# Reading a nanobody interface on glycerol-3-phosphate dehydrogenase, one replacement at a time

The target is the N-terminal, NAD-dependent domain of an actinomycete glycerol-3-phosphate dehydrogenase, an enzyme that interconverts dihydroxyacetone phosphate and glycerol 3-phosphate. The binder is a nanobody, a single antibody domain that usually makes contact through three loops, CDR1 to CDR3.

Target: MSRRVAVYGAGSWGTAFSLVLADAGCEVTLWGRRPALTKAINETRSNPDYLPDVKLPANVTATSEPAEAARGADIVVLAVSAQNARTLMEAWHVLWEPRTVFVSLMKGIELGTGRVMSEVIAETTGAGSELMGILENGSGRNFVTVTNVSFSATCLAAEIPWSWGFCLC

Starting binder: QVQLVESGGGLVRPGGSLRLSCAASGSISSINSMGWYRQAPGKQRELVARINKYGITAYADSVKGRFTISRDNAKNAVYLQMNSLKPEDTAVYYCNAVRIQGGRTDYWGQGTQVTVSS

Folding the sequences together gives this model.
Amino acid sequence: MSRRVAVYGAGSWGTAFSLVLADAGCEVTLWGRRPALTKAINETRSNPDYLPDVKLPANVTATSEPAEAARGADIVVLAVSAQNARTLMEAWHVLWEPRTVFVSLMKGIELGTGRVMSEVIAETTGAGSELMGILENGSGRNFVTVTNVSFSATCLAAEIPWSWGFCLC
Amino acid sequence: QVQLVESGGGLVRPGGSLRLSCAASGSISSINSMGWYRQAPGKQRELVARINKYGITAYADSVKGRFTISRDNAKNAVYLQMNSLKPEDTAVYYCNAVRIQGGRTDYWGQGTQVTVSS
């Protein structure tokens, strides 16, 4: 069975991670704020603004509607700006199922509060640490282990971002 | 703690309408969202509609355009207007309230039966 994954954030990392997930067999919906960009992604199979040299497979679909990305998603990948995360997630949490697994690609802390992204996710959604994974660009060193029946032990120990496609999907 | 009281269920012919009500009482200041789930015999409980304190809603695809969730902040109540009812809408409907405060806590009502039959 193909998993459905919502990726929120159509910047460089969100787009690249969508490719990793799609290559591993997930059905991916990539949310981006700008309708013109998401239309361009769908029409050209490329993100012209952030990853123009990479062709996206057909199992990546872009949308500017956050509810459309959430439909049927078992996993939510968060790749928005750390400084916008709380506001966006406070609005969006009703779109997600209670058992949703969150994977954060967001970098840094929330200025003003000092919260790390796992805390922002917990405070906006109520998700416990068992429903979260934290991935940082180019490194596995700062993983928050995601533990549930949907992931293998090999995936939870992975330090290389590209291996997460096999684990999540 | 939070107590949820549902009302408005019943028997209705296909194409008819019902309005479900759910009032929350108790320690309600930290309730983040409220909504409705339903369970038909032999099936898993499924989302029908949810609404958060900012007015943002989510609906199951099977009820979009027919059902409308709304809330009354002063009464801490949520309503489900169900129009164009079909036999497949027959289920026990449960009110749900979610508190997000150091973790997620769900509260459930006892359920109200909705039966759509000729």
């Amino acid at each position: 069975m193909s998993r459905r994954v919502a990726v929120y954030g159509a910047g460089s990392w969100g787009t690249a991670f969508s490719l990793v997930l799609a290559d591993a067999g997930c059905e991916v919906t990539l949310w981006g704020r700008r309708p013109a960009l998401t239309k361009a992604i769908n029409e050209t199979r490329s993100n012209p603004d952030y990853l123009p040299d990479v062709k996206l497979p057909a199992n990546v679909t872009a949308t500017s509607e956050p509810a459309e990305a959430a439909r049927g998603a078992d996993i939510v990948v968060l790749a928005v700006s750390a400084q916008n995360a709380r506001t966006l997630m406070e609005a969006w949490h009703v779109l997600w199922e209670p058992r949703t697994v969150f994977v954060s690609l967001m970098k840094g802390i929330e200025l003003g509060t000092g919260r790390v992204m796992s805390e922002v996710i917990a405070e906006t959604t109520g998700a416990g640490s068992e429903l979260m994974g934290i991935l940082e660009n180019g490194s596995g060193r700062n993983f928050v282990t995601v533990t549930n029946v949907s992931f293998s032990a090999t995936c939870l120990a992975a330090e290389i971002p590209w291996s997460w496609g096999f684990c999540l999907c | 703690q939070v107590q949820l009281v549902e009302s408005g269920g019943g028997l209705v012919r296909p194409g008819g309408s019902l309005r479900l009500s759910c009032a929350a009482s108790g320690s309600i200041s930290s309730i983040n969202s409220m909504g409705w789930y339903r369970q038909a015999p032999g099936k898993q409980r499924e989302l029908v509609a949810r609404i958060n304190k900012y007015g943002i809603t989510a609906y199951a695809d099977s009820v979009k355009g027919r059902f409308t969730i709304s809330r009354d902040n002063a009464k801490n109540a949520v309503y489900l207007q169900m129009n164009s009812l079909k036999p497949e809408d027959t289920a026990v409907y449960y009110c749900n309230a979610v508190r997000i405060q150091g973790g997620r806590t769900d509260y459930w009502g006892q359920g109200t039966q909705v039966t759509v039959s000729s």

Both chains are numbered sequentially as shown, so the nanobody numbers do not follow an antibody scheme.

The site combines a helical stretch of the target, Glu90 to Leu95, with a second short segment, Ala122 to Gly126. Pro66, Arg71, Trp96 and Pro98 lie around them. Much of this surface is nonpolar, but Glu90 offers a negative charge, and His93 and the threonines offer polar groups.

Structures and binding outcomes alike are computed here; nothing has been measured. The starting binder has no reliable predicted pose, so its own contacts are unknown. Each design below is built on the working design, meaning the best one so far.

## I56V with I100F

I56V and I100F on the binder: predicted binding is up by a large margin against the starting design. This pair becomes the working design.

Position 56 is in CDR2 and position 100 is in CDR3. With no trusted pose beforehand, only the new contacts can be described. Val56 sits against the target's Ala91 and Val94, while Phe100 reaches His93, Thr124, Thr125 and Gly126. Phe100 probably helps by offering a broad nonpolar ring to the second segment, but the two replacements arrive together and their shares cannot be separated.

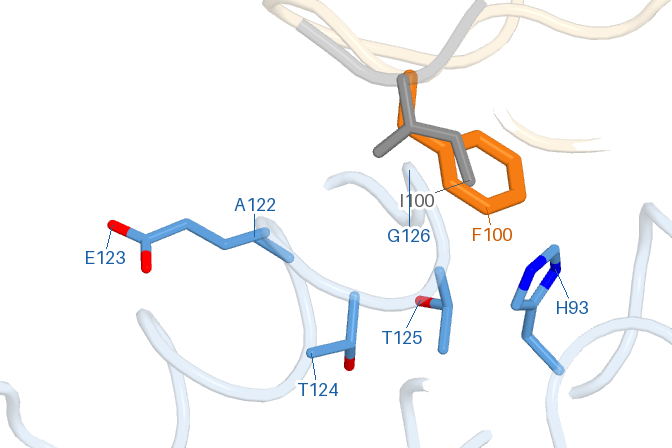
Close-up of I100F, with the old side chain in gray, the new one in orange and target residues His93, Ala122, Glu123, Thr124, Thr125 and Gly126 in blue. The close-ups each come from a single predicted structure, whose polar contacts are dashed; the text follows the consensus of the predictions, so the two can differ.

## N52A

The effect of N52A on predicted binding, judged against the working design, is a plain improvement. The replacement is carried forward.

In CDR2, Asn52 hydrogen-bonds to the backbone of the target's Glu90 and Ala91 and touches Val94. Ala52 gives up those hydrogen bonds and rests on Ala91 and Val94. Nearby, the binder's Ser33 gains a hydrogen bond to His93 and Lys53 gains contact with Glu90, while Tyr54 loses its contacts with Glu90. A small nonpolar side chain plausibly suits this nonpolar spot better than a polar one, even at the cost of hydrogen bonds.

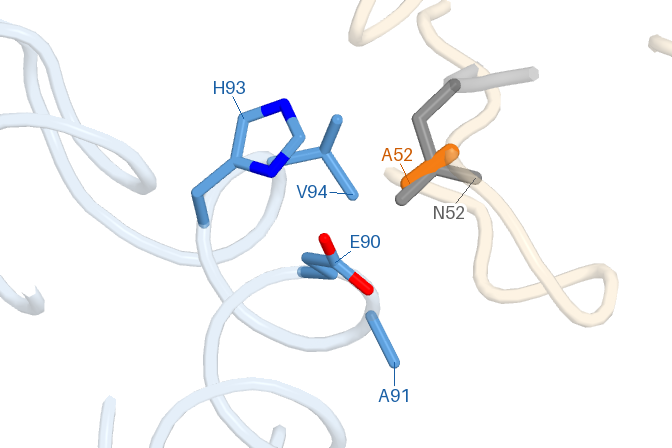
Close-up of N52A beside target residues Glu90, Ala91, His93 and Val94.

## S33R

Carrying S33R, the binder is predicted to be severely impaired in binding relative to the working design, which stays as it was.

Ser33, in CDR1, lies against the target's His93 and hydrogen-bonds to it. With Arg33 the model no longer gives a dependable pose, so no new contacts can be read. Arginine is much larger and positively charged, and a likely problem is that it does not fit where the small serine did.

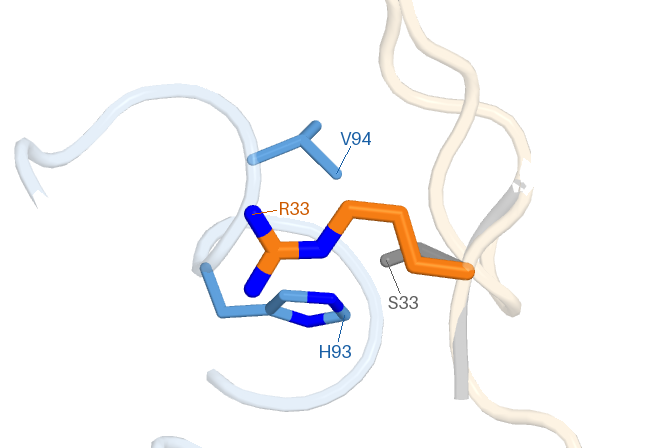
Close-up of S33R, laid onto the earlier design's pose, with target residues His93 and Val94.

## R50W with K53Y

The computed interface of the design with R50W and K53Y is likely far worse than that of the working design, so neither replacement is kept.

Both positions are in CDR2. Arg50 hydrogen-bonds to the backbone of the target's Val94 and lies against that residue; Lys53 forms a salt bridge with Glu90. Neither tryptophan nor tyrosine carries a positive charge, so the pair removes the lysine's charge pairing and the arginine's long, charged group. That may explain the loss, though the pose is too uncertain to show it, and the design cannot say which replacement matters more.

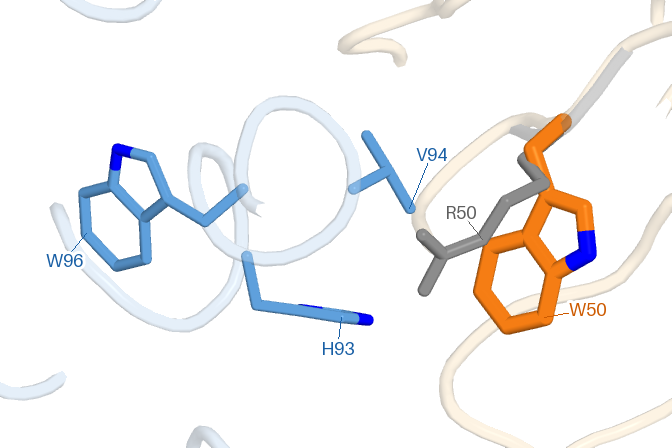
Close-up of R50W, laid onto the earlier design's pose, with target residues His93, Val94 and Trp96.

## K53R with R104G

With K53R and R104G tried together, binding to the target drops sharply, per the model. The working design stands.

Lys53 pairs with the target's Glu90, and arginine would keep the positive charge. Arg104, in CDR3, has only slight contact with Pro98 and Gly126, and glycine removes its side chain altogether. The contacts don't explain so large a drop: the new pose is unreliable, and either replacement could be responsible.

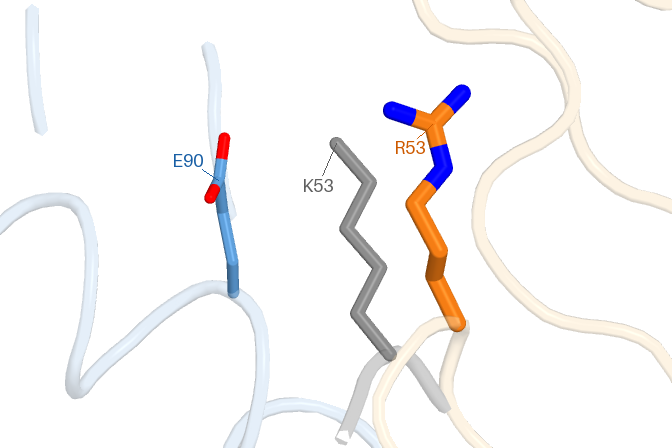
Close-up of K53R, laid onto the earlier design's pose, with target residue Glu90.

## K53M with F100S

When introduced into this binder together, K53M and F100S strongly impair predicted binding to the target. Neither is carried forward.

Methionine is uncharged, so it cannot keep the salt bridge between Lys53 and the target's Glu90. Serine is small and polar, and it replaces the phenylalanine that covers His93, Thr124, Thr125 and Gly126. Losing that nonpolar surface is a likely contributor, but the design does not isolate it from the loss of charge, and no trustworthy pose shows what replaces either contact.

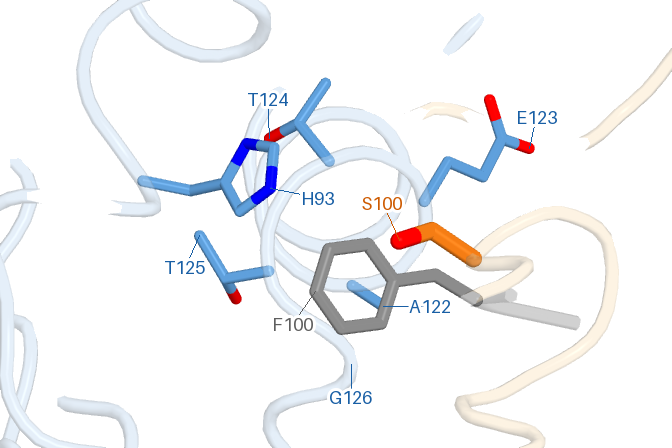
Close-up of F100S, laid onto the earlier design's pose, with target residues His93, Ala122, Glu123, Thr124, Thr125 and Gly126.

## N32Y

N32Y on the binder: predicted binding is down by a large margin against the working design, which is retained.

Asn32, in CDR1, makes only marginal contact with the target's His93 and Glu123. Such a minor role does not account for the size of the loss. Tyrosine is considerably bulkier, so crowding beside His93 is possible, but the model offers no dependable pose in which to check.

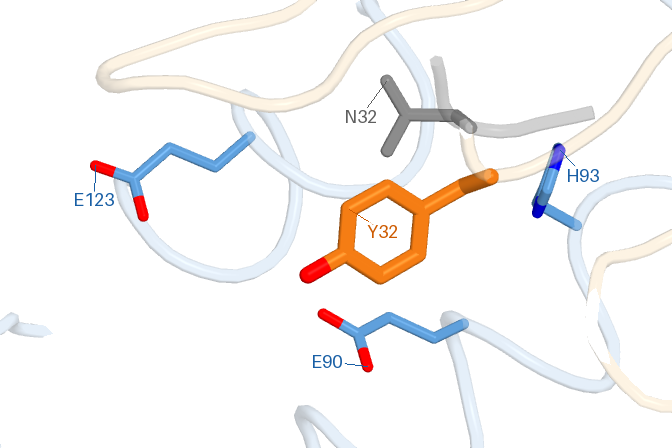
Close-up of N32Y with target residues Glu90, His93 and Glu123.

## F100L

The effect of F100L on predicted binding, judged against the working design, is a large reduction. Phe100 stays.

This design does have a readable pose. Leu100 touches the target's Glu90, His93 and Thr124, but no longer Thr125 or Gly126. The binder's Arg104 partly fills in, with a hydrogen bond to the backbone of Thr125 and contact with Gly126. Elsewhere, Arg50 loses its hydrogen bond to the backbone of Val94, Ser33 loses its packing against His93, and Lys53 loses its packing against Glu90. Leucine is nonpolar too, so greasiness alone seems not to be enough; the larger, flat ring probably matters.

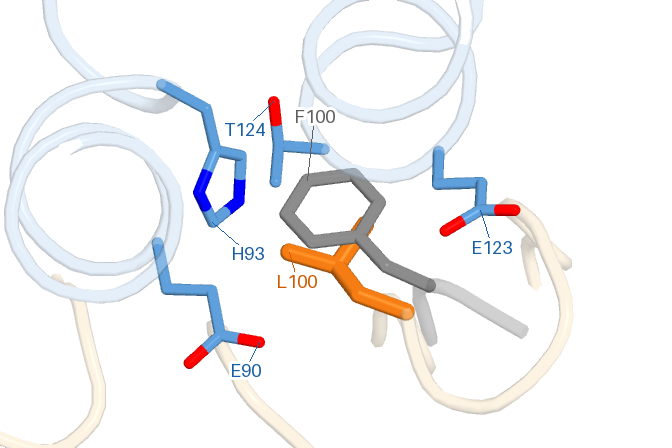
Close-up of F100L, with the old binder laid onto the new pose and target residues Glu90, His93, Glu123 and Thr124.

## K53V

Carrying K53V, the binder is predicted to be much impaired in binding relative to the working design, and the replacement is dropped.

Here position 53 changes alone. Lys53 both touches the target's Glu90 and forms a salt bridge with it. Valine is shorter and uncharged, so it cannot form that bridge, which is a reasonable explanation for the loss. The new pose is not reliable enough to confirm it.

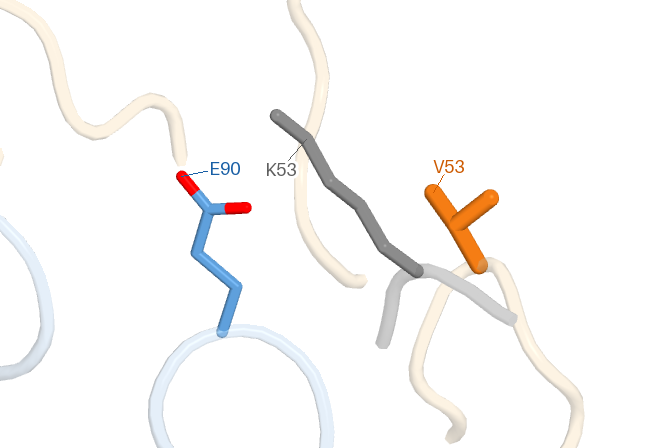
Close-up of K53V with target residue Glu90.

## V56F

The computed interface of the design with V56F is likely far better than that of the working design. V56F becomes part of the working design.

Val56 touches the target's Ala91 and Leu95. Phe56 spreads across Pro66, Ala91, Trp92, Val94 and Leu95, and the binder's Ala58 gains contact with Val94. There is a price: Ala52 no longer touches Val94, and Lys53 loses its contact and salt bridge with Glu90. The likely gain is a large nonpolar ring covering a broad nonpolar patch.

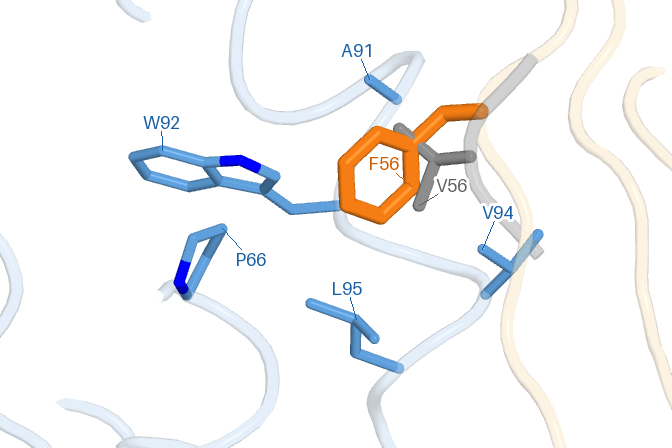
Close-up of V56F with target residues Pro66, Ala91, Trp92, Val94 and Leu95.

## F56I with F100H

With F56I and F100H tried together, binding to the target falls steeply, per the model. Both phenylalanines remain.

Isoleucine is nonpolar but has no ring to spread over the patch from Pro66 to Leu95. Histidine has a ring, but a smaller and more polar one, facing His93, Thr124, Thr125 and Gly126. Less nonpolar coverage at both places is a plausible cause. The pose is unreliable, and the two effects cannot be told apart.

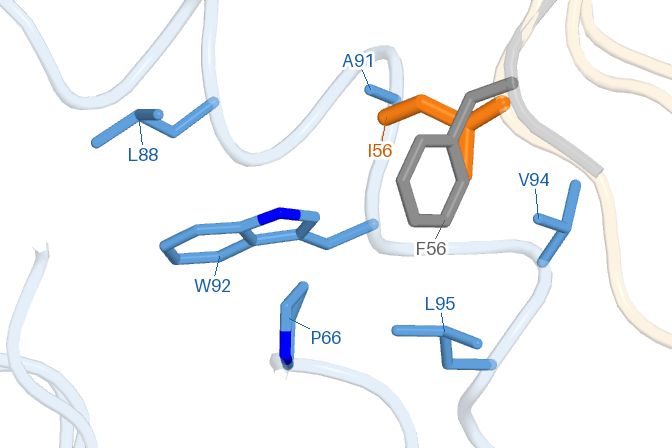
Close-up of F56I, laid onto the earlier design's pose, with target residues Pro66, Leu88, Ala91, Trp92, Val94 and Leu95.

## I51F with A52G

When introduced into this binder together, I51F and A52G greatly impair predicted binding to the target. The working design is unchanged.

Ile51 has only slight contact with the target's Val94, and Phe51 finds no lasting contact. Ala52 rests on Ala91, whereas Gly52 just grazes Val94. The whole pose shifts: the binder's Asn32 gains hydrogen bonds to His93 and to the backbone of Glu90, and Leu47 reaches Pro98, but Ser33 loses its packing on His93, and both Phe56 and Ala58 lose Val94. The added bulk at 51 may push the loop out of place, though the glycine could contribute.

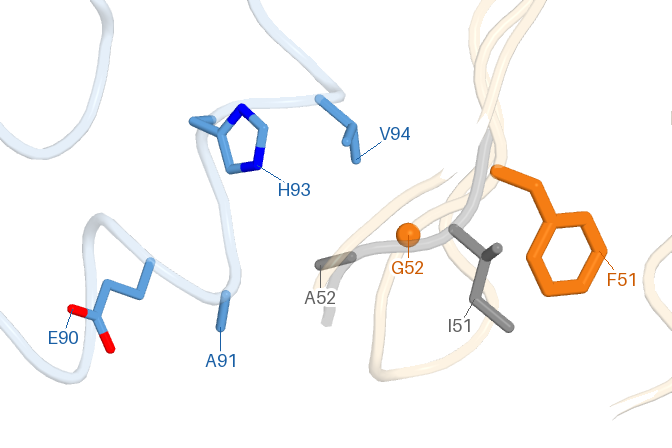
Close-up of I51F and A52G with target residues Glu90, Ala91, His93 and Val94.

## S33Q with F100S

S33Q and F100S on the binder: predicted binding is down by a large margin against the working design, so neither is adopted.

Glutamine is polar like serine but longer, and it sits where Ser33 hydrogen-bonds to the target's His93. Serine at 100 again lacks the ring that covers His93, Thr124, Thr125 and Gly126. Loss of that ring is a likely factor, but the model settles on no clear pose and the shares stay unknown.

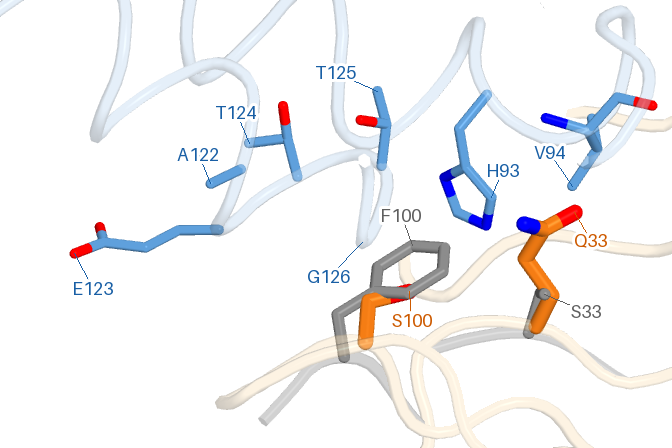
Close-up of S33Q and F100S, laid onto the earlier design's pose, with target residues His93, Val94, Ala122, Glu123, Thr124, Thr125 and Gly126.

## S30G with A52N

The effect of S30G and A52N on predicted binding, judged against the working design, is a large reduction. Ala52 stays.

Position 30, in CDR1, has no lasting target contact before or after. Asn52 gains hydrogen bonds to the target's His93 and to the backbone of Glu90, and touches Val94. Meanwhile Ser33 loses His93, Phe56 loses Pro66, and the binder's Lys64 ends up near the target's Arg71, a like charge. The new hydrogen bonds apparently do not repay what is disturbed around them.

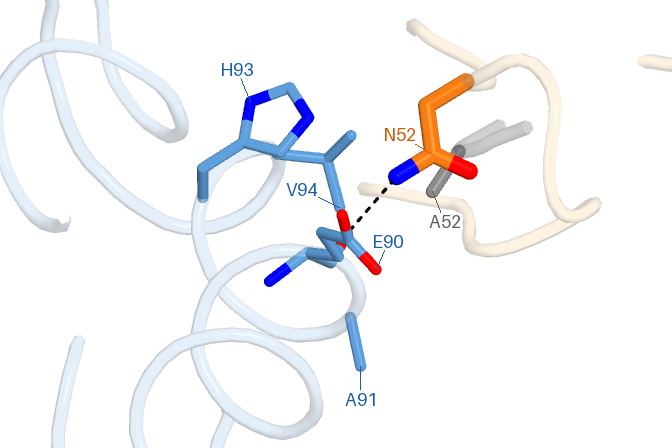
Close-up of A52N with target residues Glu90, Ala91, His93 and Val94.

## R50T

Carrying R50T, the binder is predicted to be severely impaired in binding relative to the working design, which keeps its arginine.

In the working design, Arg50 hydrogen-bonds to the backbone of the target's Val94 and Trp96 and lies against Val94. Threonine is polar but much shorter, so it probably cannot span the same distance. No reliable pose emerges to test that.

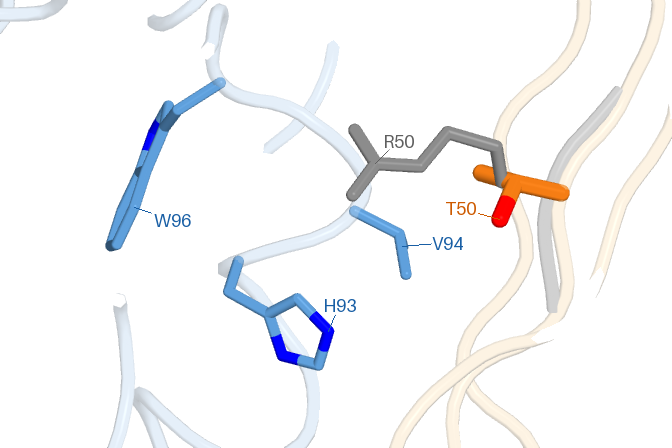
Close-up of R50T, laid onto the earlier design's pose, with target residues His93, Val94 and Trp96.

## The best design

The overall best is the design reached with V56F. It differs from the starting binder by N52A, I56F and I100F, and its predicted binding is far better.

Final binder: QVQLVESGGGLVRPGGSLRLSCAASGSISSINSMGWYRQAPGKQRELVARIAKYGFTAYADSVKGRFTISRDNAKNAVYLQMNSLKPEDTAVYYCNAVRFQGGRTDYWGQGTQVTVSS

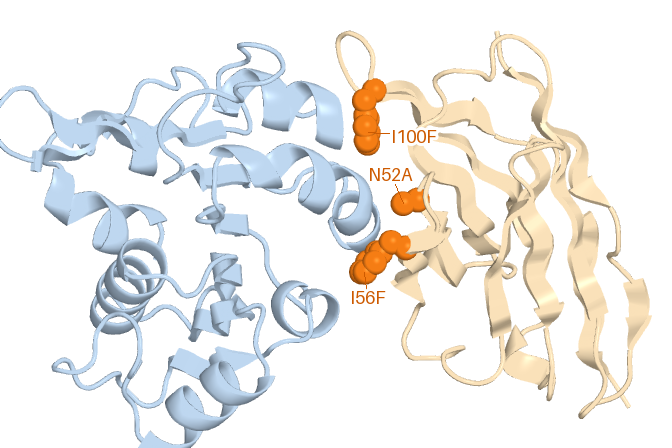
The whole final complex, with the target in pale blue, the binder in pale orange and the side chains that differ from the start as orange spheres.

## What this target wants from a binder

The predictions favor two phenylalanines as the core of the interface. Phe56 covers the nonpolar patch from Pro66 to Leu95, and its gain over valine is seen in isolation. Phe100 covers His93 and the Thr124 to Gly126 segment; leucine alone fails there, while serine and histidine fail only in paired designs.

Around them, position 52 favors a small nonpolar alanine. Asparagine is worse despite its hydrogen bonds, and glycine also loses, though alongside I51F. Position 33 favors a small polar serine beside His93: arginine alone fails, and glutamine fails in a pair. Position 50 favors arginine, which reaches the backbone of Val94 and Trp96; threonine alone fails, and tryptophan fails in a pair.

Position 53 is less settled. Valine alone loses, as do tyrosine, arginine and methionine in pairs, so lysine is the safer choice. Yet its salt bridge with Glu90 is absent from the final pose, so that bridge cannot be the whole story. In the final pose, Ala58 on Val94 and Leu95, Asp61 in a salt bridge with Arg71, and Arg104 against Pro98 add support, but none of these is tested alone.

What the predictions advise against is shrinking or polarizing the two aromatic positions, placing bulk at 32 or 33, and trading a good nonpolar fit at 52 for extra hydrogen bonds.